# Designing a nanobody against a strand and helix of dynein light chain

This site on a eukaryotic dynein light chain posed a mixed chemical problem. A strand offered backbone hydrogen bonds, while the helix beside it set hydrophobic side chains among acidic and basic ones. A binder had to cover the nonpolar surface without leaving those charges buried and unpaired.

Target sequence: MQFSKVIVKDTDMNDEMMELAIRVTACAMDRFQADMDVANYIKTQFNKKYGRSWHCIVGRRFGSDVSHEERSFIYFFLGDRAILLYKSG

Starting nanobody (VHH): QLQLVESGGGLVQAGGSLRLSCTASGSTYRMGWFRQGPGKEREFVASILWELDAVYYADSVKGRFTISRDNAKNTLYLQMNSLKSEDTAVYYCAAALKPSPDRTYDHWGKGTRVTVSS

Here is the predicted structure of the unmutated complex.
């Protein structure tokens, strides 16, 4: 299945982490309708892969300002959904 | 050795449009456009993760430039609209063949010159 259009707005992730964030999000959006369920799926996968504590916000329009660990932040759109994913613990 | 060949540069009036192309001699993981204006350091313009068609733009070009690719032709494009004199630069195509920790580029084209006149 083709992805919806992906536009990365801001990130300090390396290539592998960024690619995973996008693929996991696409998988979540194929399985779940509600933004909260999508966010929970993404957060859970990143906690499992990279350790705690990841945080994820999914929505259509929001402002944000967060503190995060180095190389553990991405803000991107998949289609009309905005995804903020970062590690802060 | 991967080769990158840019084309499409030229002289254009402010407010105008140009489309740059870059043909790669083989498959890539990530490609991007950089530019170097007169007396300036080379700066990032836009990038694309090839397989995912996932794009990323510098703030200075958001909303005006569009990066895209044609997978069948191994060709990267940069559509530049609403051009400004500040966009005057040599534009370079760059590629990485595999993921990197710092998102660095291993291969560079020779560049194509874009001049935006008032």
């Amino acid at each position: 299945m083709q992805f919806s259009k992906v536009i990365v707005k801001d990130t300090d992730m390396n290539d592998e982490m960024m690619e995973l964030a996008i693929r996991v999000t696409a998988c979540a959006m194929d399985r779940f309708q509600a933004d909260m369920d999508v966010a929970n799926y993404i957060k859970t996968q990143f906690n499992k892969k990279y350790g705690r504590s990841w945080h994820c916000i999914v929505g259509r329009r929001f402002g944000s300002d967060v503190s995060h660990e180095e190389r553990s932040f991405i803000y991107f759109f998949l289609g009309d959904r905005a995804i903020l994913l970062y590690k802060s613990g | 050795q991967l080769q990158l060949v840019e084309s499409g540069g030229g002289l254009v009036q402010a407010g105008g449009s140009l489309r740059l192309s870059c043909t790669a001699s083989g498959s890539t993981y990530r490609m991007g456009w950089f530019r170097q204006g007169p007396g300036k350091e080379r700066e990032f313009v836009a990038s694309i993760l090839w397989e995912l068609d996932a794009v990323y733009y510098a703030d200075s070009v958001k909303g005006r430039f569009t990066i895209s690719r044609d997978n069948a032709k191994n060709t990267l494009y940069l559509q530049m609209n609403s051009l400004k004199s500040e966009d005057t630069a040599v534009y370079y195509c760059a590629a990485a063949l595999k993921p990197s920790p710092d998102r660095t580029y291993d291969h560079w084209g020779k560049g194509t010159r874009v001049t935006v006149s008032s």

All structures and binding outcomes described here were computed, and none was measured. Numbering is sequential along each chain and follows no antibody scheme. The target residues discussed are Arg71 and those numbered up to 23; all others belong to the binder.

In the starting model, binder Val55 paired its backbone with target Val6 and Val8, while Leu49 and Leu52 lay against the target helix. Binder Arg30 and the CDR3 loop converged on target Asp15. Each design was compared with its parent, the best design up to that point.

## The CDR3 loop and the surface around target Asp15

Design 1, V55T+P101R+R103N, was a far poorer predicted binder than the starting nanobody. In the parent, Val55 touched target Ile7, the Pro101 backbone bonded to Arg71, and Arg103 reached the backbone of Thr11. The variant could not be placed reliably on the target, so the loss could not be traced to a particular contact.

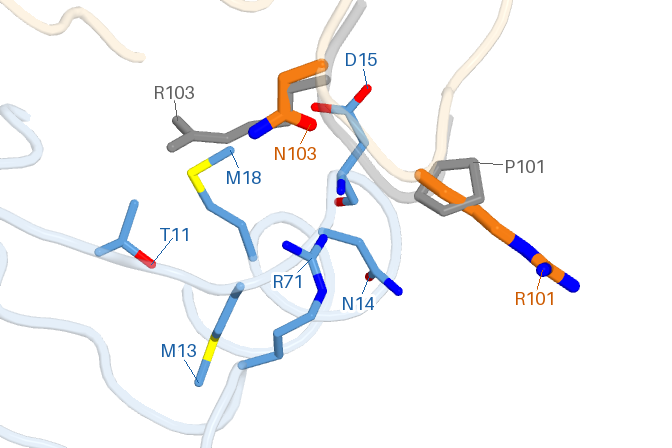
R103N and P101R are shown near target Thr11, Asp15 and Arg71, with old side chains in gray, new ones in orange and target residues in blue. In every panel, a dashed line is a polar contact in that particular model; the description keeps to bonds found in a majority of the models.

With Y29N+L49M, design 2 had lower predicted affinity. Tyr29 had rested on target Asp15 and hydrogen-bonded to Glu19, whereas the shorter Asn29 hardly reached either. Met49 kept the contact with target Met18 and added Glu19, but Arg103 came away from Asp15. Losing the tyrosine's reach was a plausible cause, though it was not tested alone.

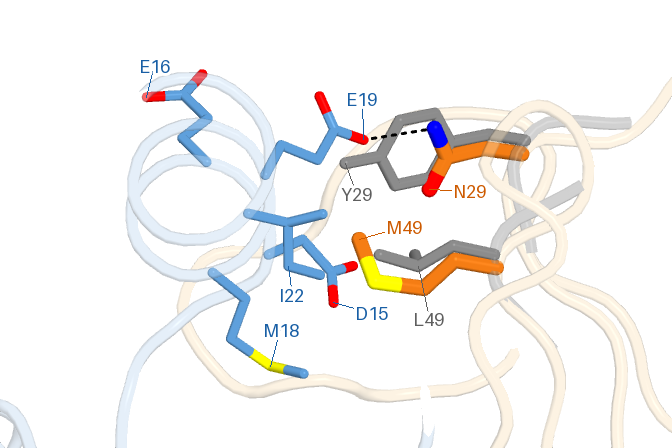
L49M and Y29N are shown beside target Asp15, Met18 and Glu19.

Design 3 combined A54I+V55W+S100Q+D102Y and was predicted to bind far worse. It yielded no dependable model of the complex. Larger side chains had replaced Ala54 and Val55 along the target strand and Ser100 beside Asp15, and tyrosine could not reproduce the salt bridge from Asp102 to Arg71. Either crowding or the lost charge could have contributed.

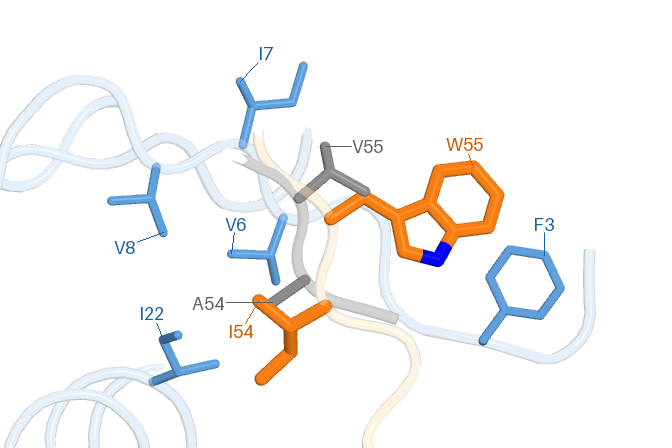
V55W and A54I are shown along target Val6, Ile7 and Val8.

Design 4, L49Y+P101S, was a better predicted binder and became the parent. Leu49 had touched only target Met18. Tyr49 kept that contact, extended to Asp15 and hydrogen-bonded to it, while Ser101 retained proline's backbone bond to Arg71. Tyrosine seemed the likelier contributor, since a ring tipped with a hydroxyl suits a methionine lying next to a carboxylate, but the two mutations were not separated.

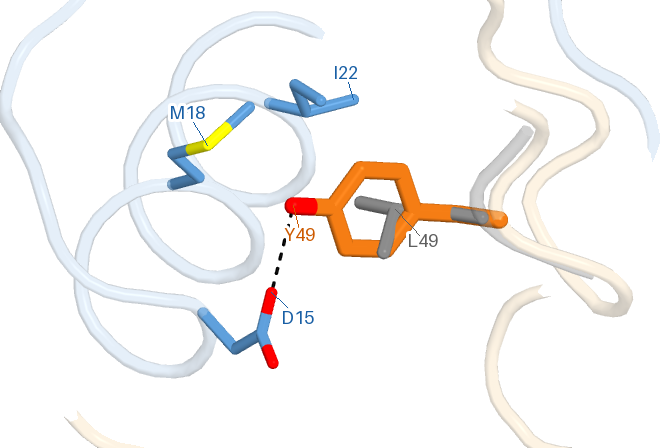
L49Y is shown with target Asp15, Met18 and Ile22.

## The strand pairing and the adjoining turn

V55M+Y56F made design 5 inferior by the score. Met55 preserved the backbone pairing with target Val6 and Val8 but gave up valine's contact with Ile7. Phe56 stayed on Val8 and Thr11 and exchanged Asp10 for Met18. Binder Lys62 also came close to target Lys9, a possible source of repulsion.

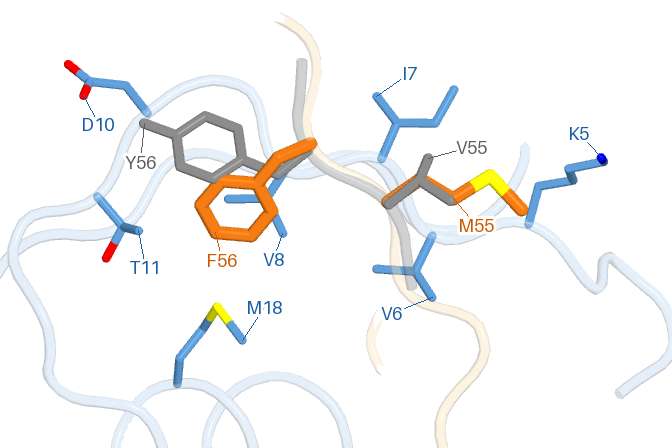
V55M and Y56F are shown with target Ile7, Val8, Asp10 and Met18.

D53G+V55M+Y56F made design 6 superior by the score, and all three mutations were carried forward. It differed from design 5 only by Gly53, so the glycine was what turned a loss into a gain in this background. Yet residue 53 only grazed target Val6, whether as aspartate or glycine.

The effect was probably indirect: glycine allows backbone angles that other residues disfavor, and may have let the turn settle, although removing a negative charge could also have mattered. Met55 now lay against target Lys5, Phe56 again reached Met18, and Pro99 gained contact with Glu16. The approach of Lys62 to Lys9 recurred, so it did not preclude improvement.

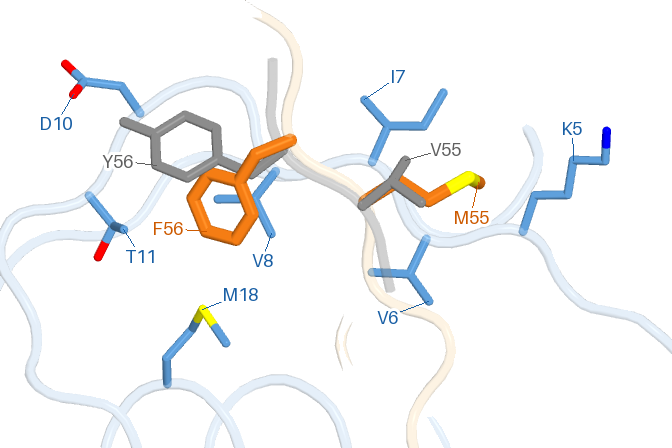
V55M and Y56F are shown with target Lys5, Val6, Val8 and Met18.

## The target loops and the neighboring strand

Predicted affinity was far lower for design 7, S101R+R103L. Arg103 had hydrogen-bonded to the backbone of target Thr11 and Met13. Leucine kept the packing against Asn14 and Asp15 but had no side-chain donor for those bonds. Arg101 gained a backbone bond to target Arg71, though it also brought a positive charge to a basic neighbor, and Pro99 lost contact with Glu16.

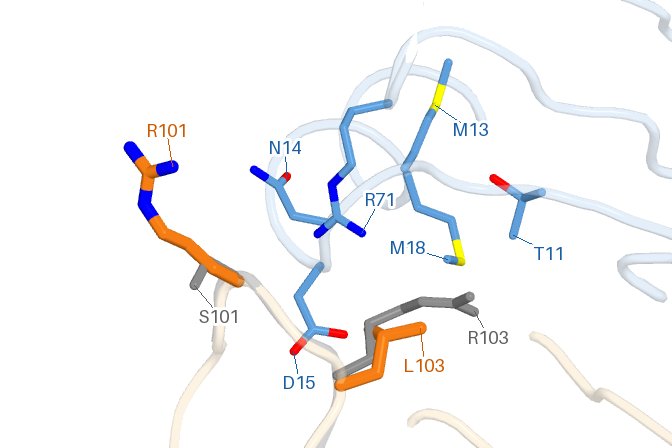
R103L and S101R are shown near target Thr11, Met13, Asn14 and Arg71.

Design 8, Y49L+M55V+F56Y+S101P, was predicted to bind far worse. These reversions left Gly53 as the only change from the start. Leu49 lost the hydrogen bond to target Asp15, Val55 returned from Lys5 to Ile7, and Tyr56 left Met18. Glycine alone therefore did not account for the parent's advantage, which required at least some of the other mutations.

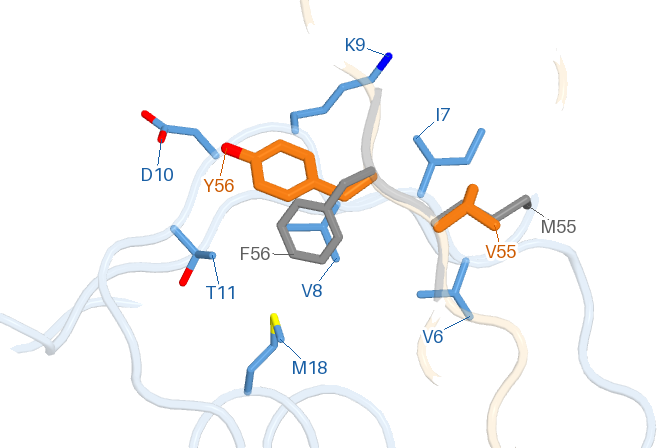
M55V and F56Y are shown beside target Ile7, Val8, Lys9 and Met18.

S101Y+R103V left predicted affinity about unchanged in design 9, and the parent was retained. Like leucine, Val103 lost the bonds to the target backbone. However, Tyr101 lay against Asn14 and Arg71 and made a backbone bond to the latter, Asp102 formed a salt bridge with Arg71, and Leu52 reached Met18. These gains may have offset the loss, and they showed that Arg103 was replaceable in a suitable setting.

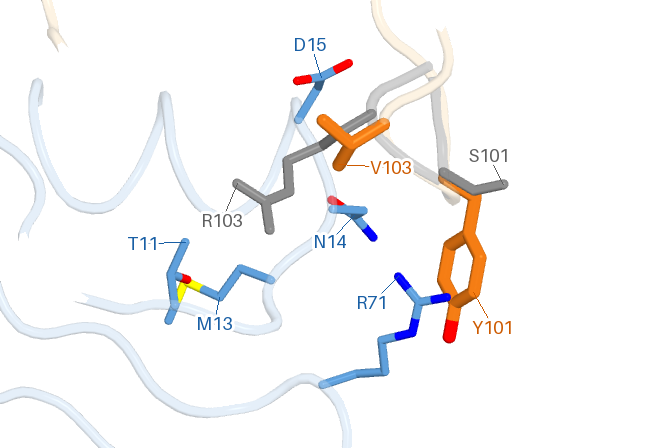
R103V and S101Y are shown with target Asn14, Asp15 and Arg71.

## The helix face and its borders

Design 10, E51S+L52F+A96G+K98E, had higher predicted affinity and became the parent. Glu51 had made no consistent contact in the previous parent, whereas Ser51 hydrogen-bonded to target Arg23. Phe52 kept leucine's contacts with Glu19 and Ile22 and traded Arg23 for Met18. A small neutral group beside the charges and a ring over the hydrophobic patch plausibly suited this helix.

Gly96 had no lasting contact with the target, and Glu98, like the lysine before it, only brushed Asp15. Elsewhere, Asp102 gained its salt bridge to Arg71, while Ala54 eased off Val6 and Arg103 off Asp15. No single mutation could be credited.

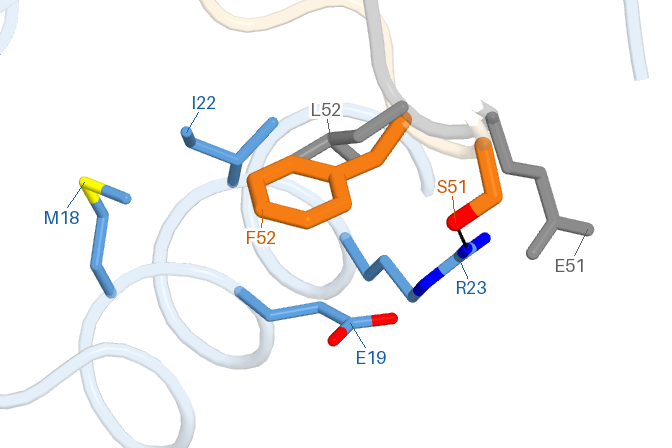
L52F and E51S are shown against target Met18, Glu19, Ile22 and Arg23.

Design 11 carried Y29K+Y49W+F52I+S100H and was far inferior by the score. The mutations removed the tyrosine hydroxyls at positions that had bonded to target Glu19 and Asp15, took the Phe52 ring off the helix, and enlarged Ser100 beside Asp15. No trustworthy arrangement emerged to show what the replacements did.

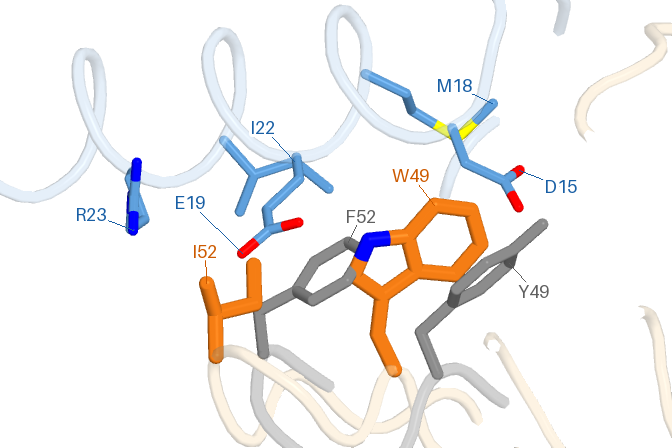
F52I and Y49W are shown near target Asp15, Met18 and Ile22.

Y29W+S51H+F52P+D102E, design 12, gave a far poorer predicted binder. Its position on the target was uncertain. In the parent, Tyr29, Ser51 and Asp102 had made polar contacts with target Glu19, Arg23 and Arg71, respectively. Such contacts depend on side-chain length and direction, and proline at 52 may also have strained the turn.

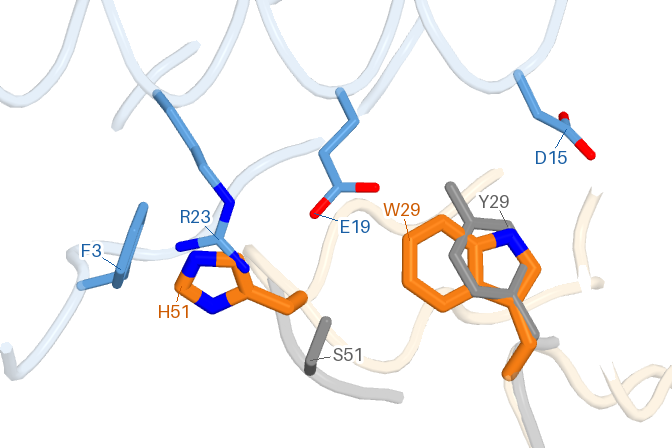
Y29W and S51H are shown near target Asp15, Glu19 and Arg23, with the variant laid onto the parent's pose.

Design 13, A54I+P99H+S100Y, was predicted to bind much worse. Ala54 had sat at the fringe of target Val6, Val8 and Ile22, Pro99 against Glu16, and Ser100 bonded to Asp15. All three replacements were larger, which suggested crowding, but there was no reliable complex in which to check this.

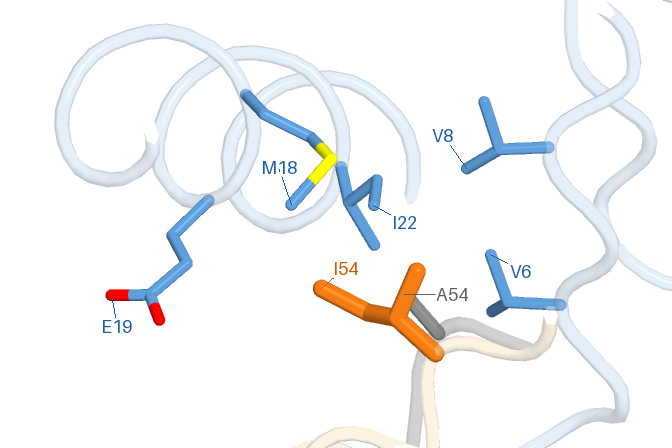
A54I is shown among target Val6, Val8 and Ile22.

For design 14, F52Y+P99M, predicted affinity was far lower. The binding geometry was again unresolved. A hydroxyl added to Phe52 may have been hard to accommodate near target Met18 and Ile22. Equally, replacing the proline beside Glu16 may have loosened CDR3.

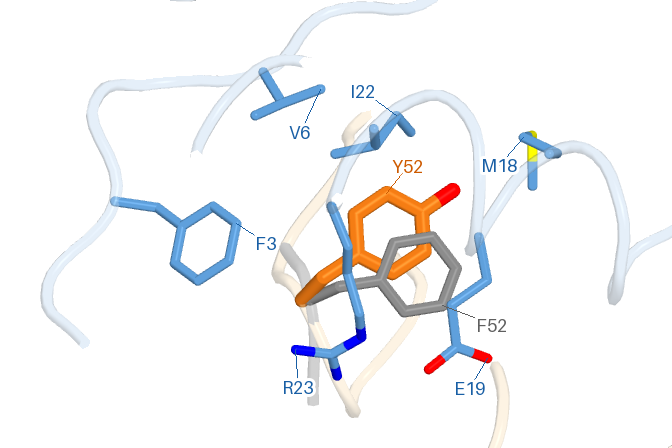
F52Y is shown beside target Met18, Glu19 and Ile22, with the variant superimposed on the parent's pose.

Design 15, F52R+M55Y, was a much poorer predicted binder. It put a charge where Phe52 had covered target Met18 and Ile22, and a bulky ring where flexible Met55 had met Lys5. Although Glu19 was a potential partner for arginine, no convincing complex formed in the model.

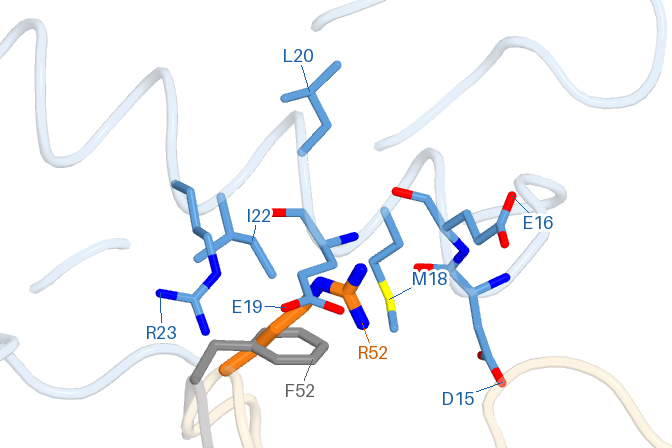
F52R is shown near target Met18, Glu19, Ile22 and Arg23, with the variant placed in the parent's pose.

## Contacts spanning the strand, helix and loops

With S51A+A54L+M55N+F56I, design 16 was far inferior by the score. Alanine lacked the hydroxyl that Ser51 offered target Arg23, and leucine added bulk at 54. Asn55 and Ile56 had less nonpolar reach than the residues that had covered Lys5, Val8, Thr11 and Met18. These remained possible explanations only, because the variant had no well-defined placement.

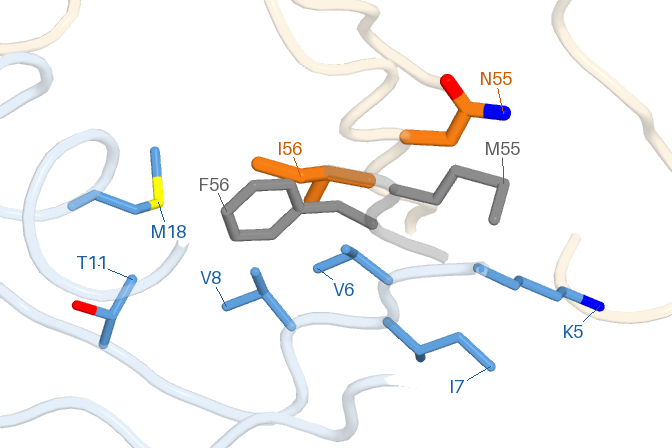
M55N and F56I are shown with target Lys5, Val8, Thr11 and Met18.

Design 17, Y29V+P99G+D102K, had much lower predicted affinity. Val29 lost the hydrogen bond to target Glu19, Gly99 left Glu16, and the charge reversal at 102 abolished the salt bridge to Arg71. Unchanged residues suffered too: Ser51 lost its bond to Arg23, Ser100 its backbone pairing with Asp15, and Ser101 its bond to Arg71. A new contact between binder Tyr57 and target Ile7 did not compensate.

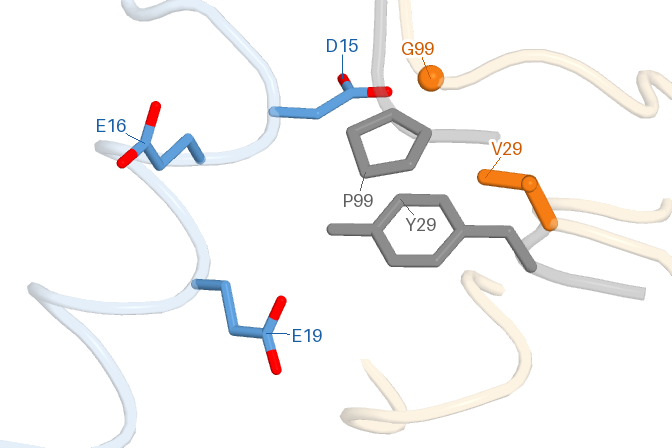
Y29V and P99G are shown beside target Asp15, Glu16 and Glu19.

Design 18, F52I+M55I+F56Y+S101R, was predicted to bind far worse. Ile52 touched only target Glu19, Ile55 lost Lys5, and Tyr56 exchanged Thr11 and Met18 for Lys9. The bond from Ser51 to Arg23 also disappeared. Backbone bonds at 55 and 101 survived, suggesting that they could not make up for reduced side-chain coverage of the target.

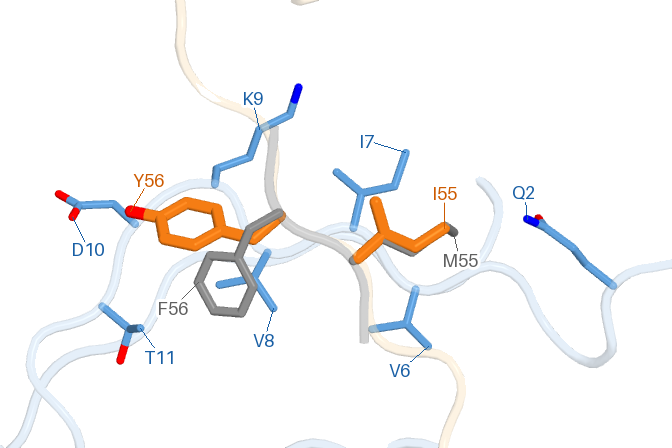
M55I and F56Y are shown along target Val6, Val8, Lys9 and Thr11.

## The whole interface

Design 10 was the best overall and a far better predicted binder than the starting nanobody. It carried L49Y+E51S+L52F+D53G+V55M+Y56F+A96G+K98E+P101S, and its interface was modelled with confidence.

Final sequence: QLQLVESGGGLVQAGGSLRLSCTASGSTYRMGWFRQGPGKEREFVASIYWSFGAMFYADSVKGRFTISRDNAKNTLYLQMNSLKSEDTAVYYCAAGLEPSSDRTYDHWGKGTRVTVSS

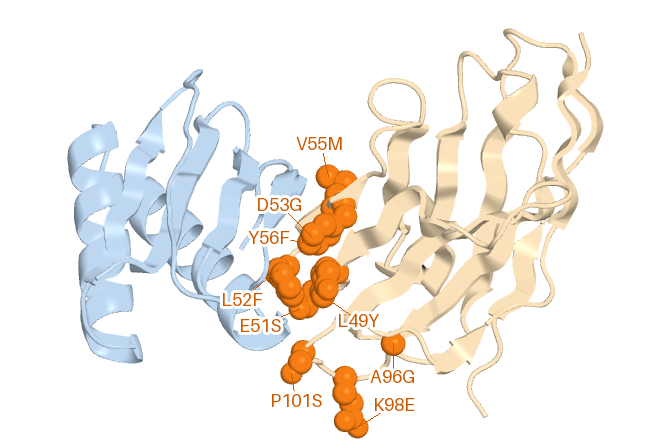
The final complex is shown with the target in pale blue, the binder in pale orange and side chains that differ from the start as orange spheres.

The predictions favored a binder that paired its backbone at 55 with target Val6 and Val8 and gathered aromatic rings around Met18. Tyrosine suited position 49, where it could also bond to Asp15, while phenylalanine suited 52 and 56. Met55 and Phe56 were favored as a pair only when Gly53 accompanied them.

Around that core, the predictions favored polar partners for the target's charges: Arg30 and Ser100 for Asp15, Tyr29 for Glu19, Ser51 for Arg23 and Asp102 for Arg71, with Pro99 resting against Glu16. Positions 101 and 103 allowed some variation, depending on the combination. Designs were disfavored when they enlarged Ala54 or Ser100, or replaced Tyr29, Phe52, Pro99 or Asp102. Those changes always came with others, so they mark risks to avoid rather than proven limits for each position.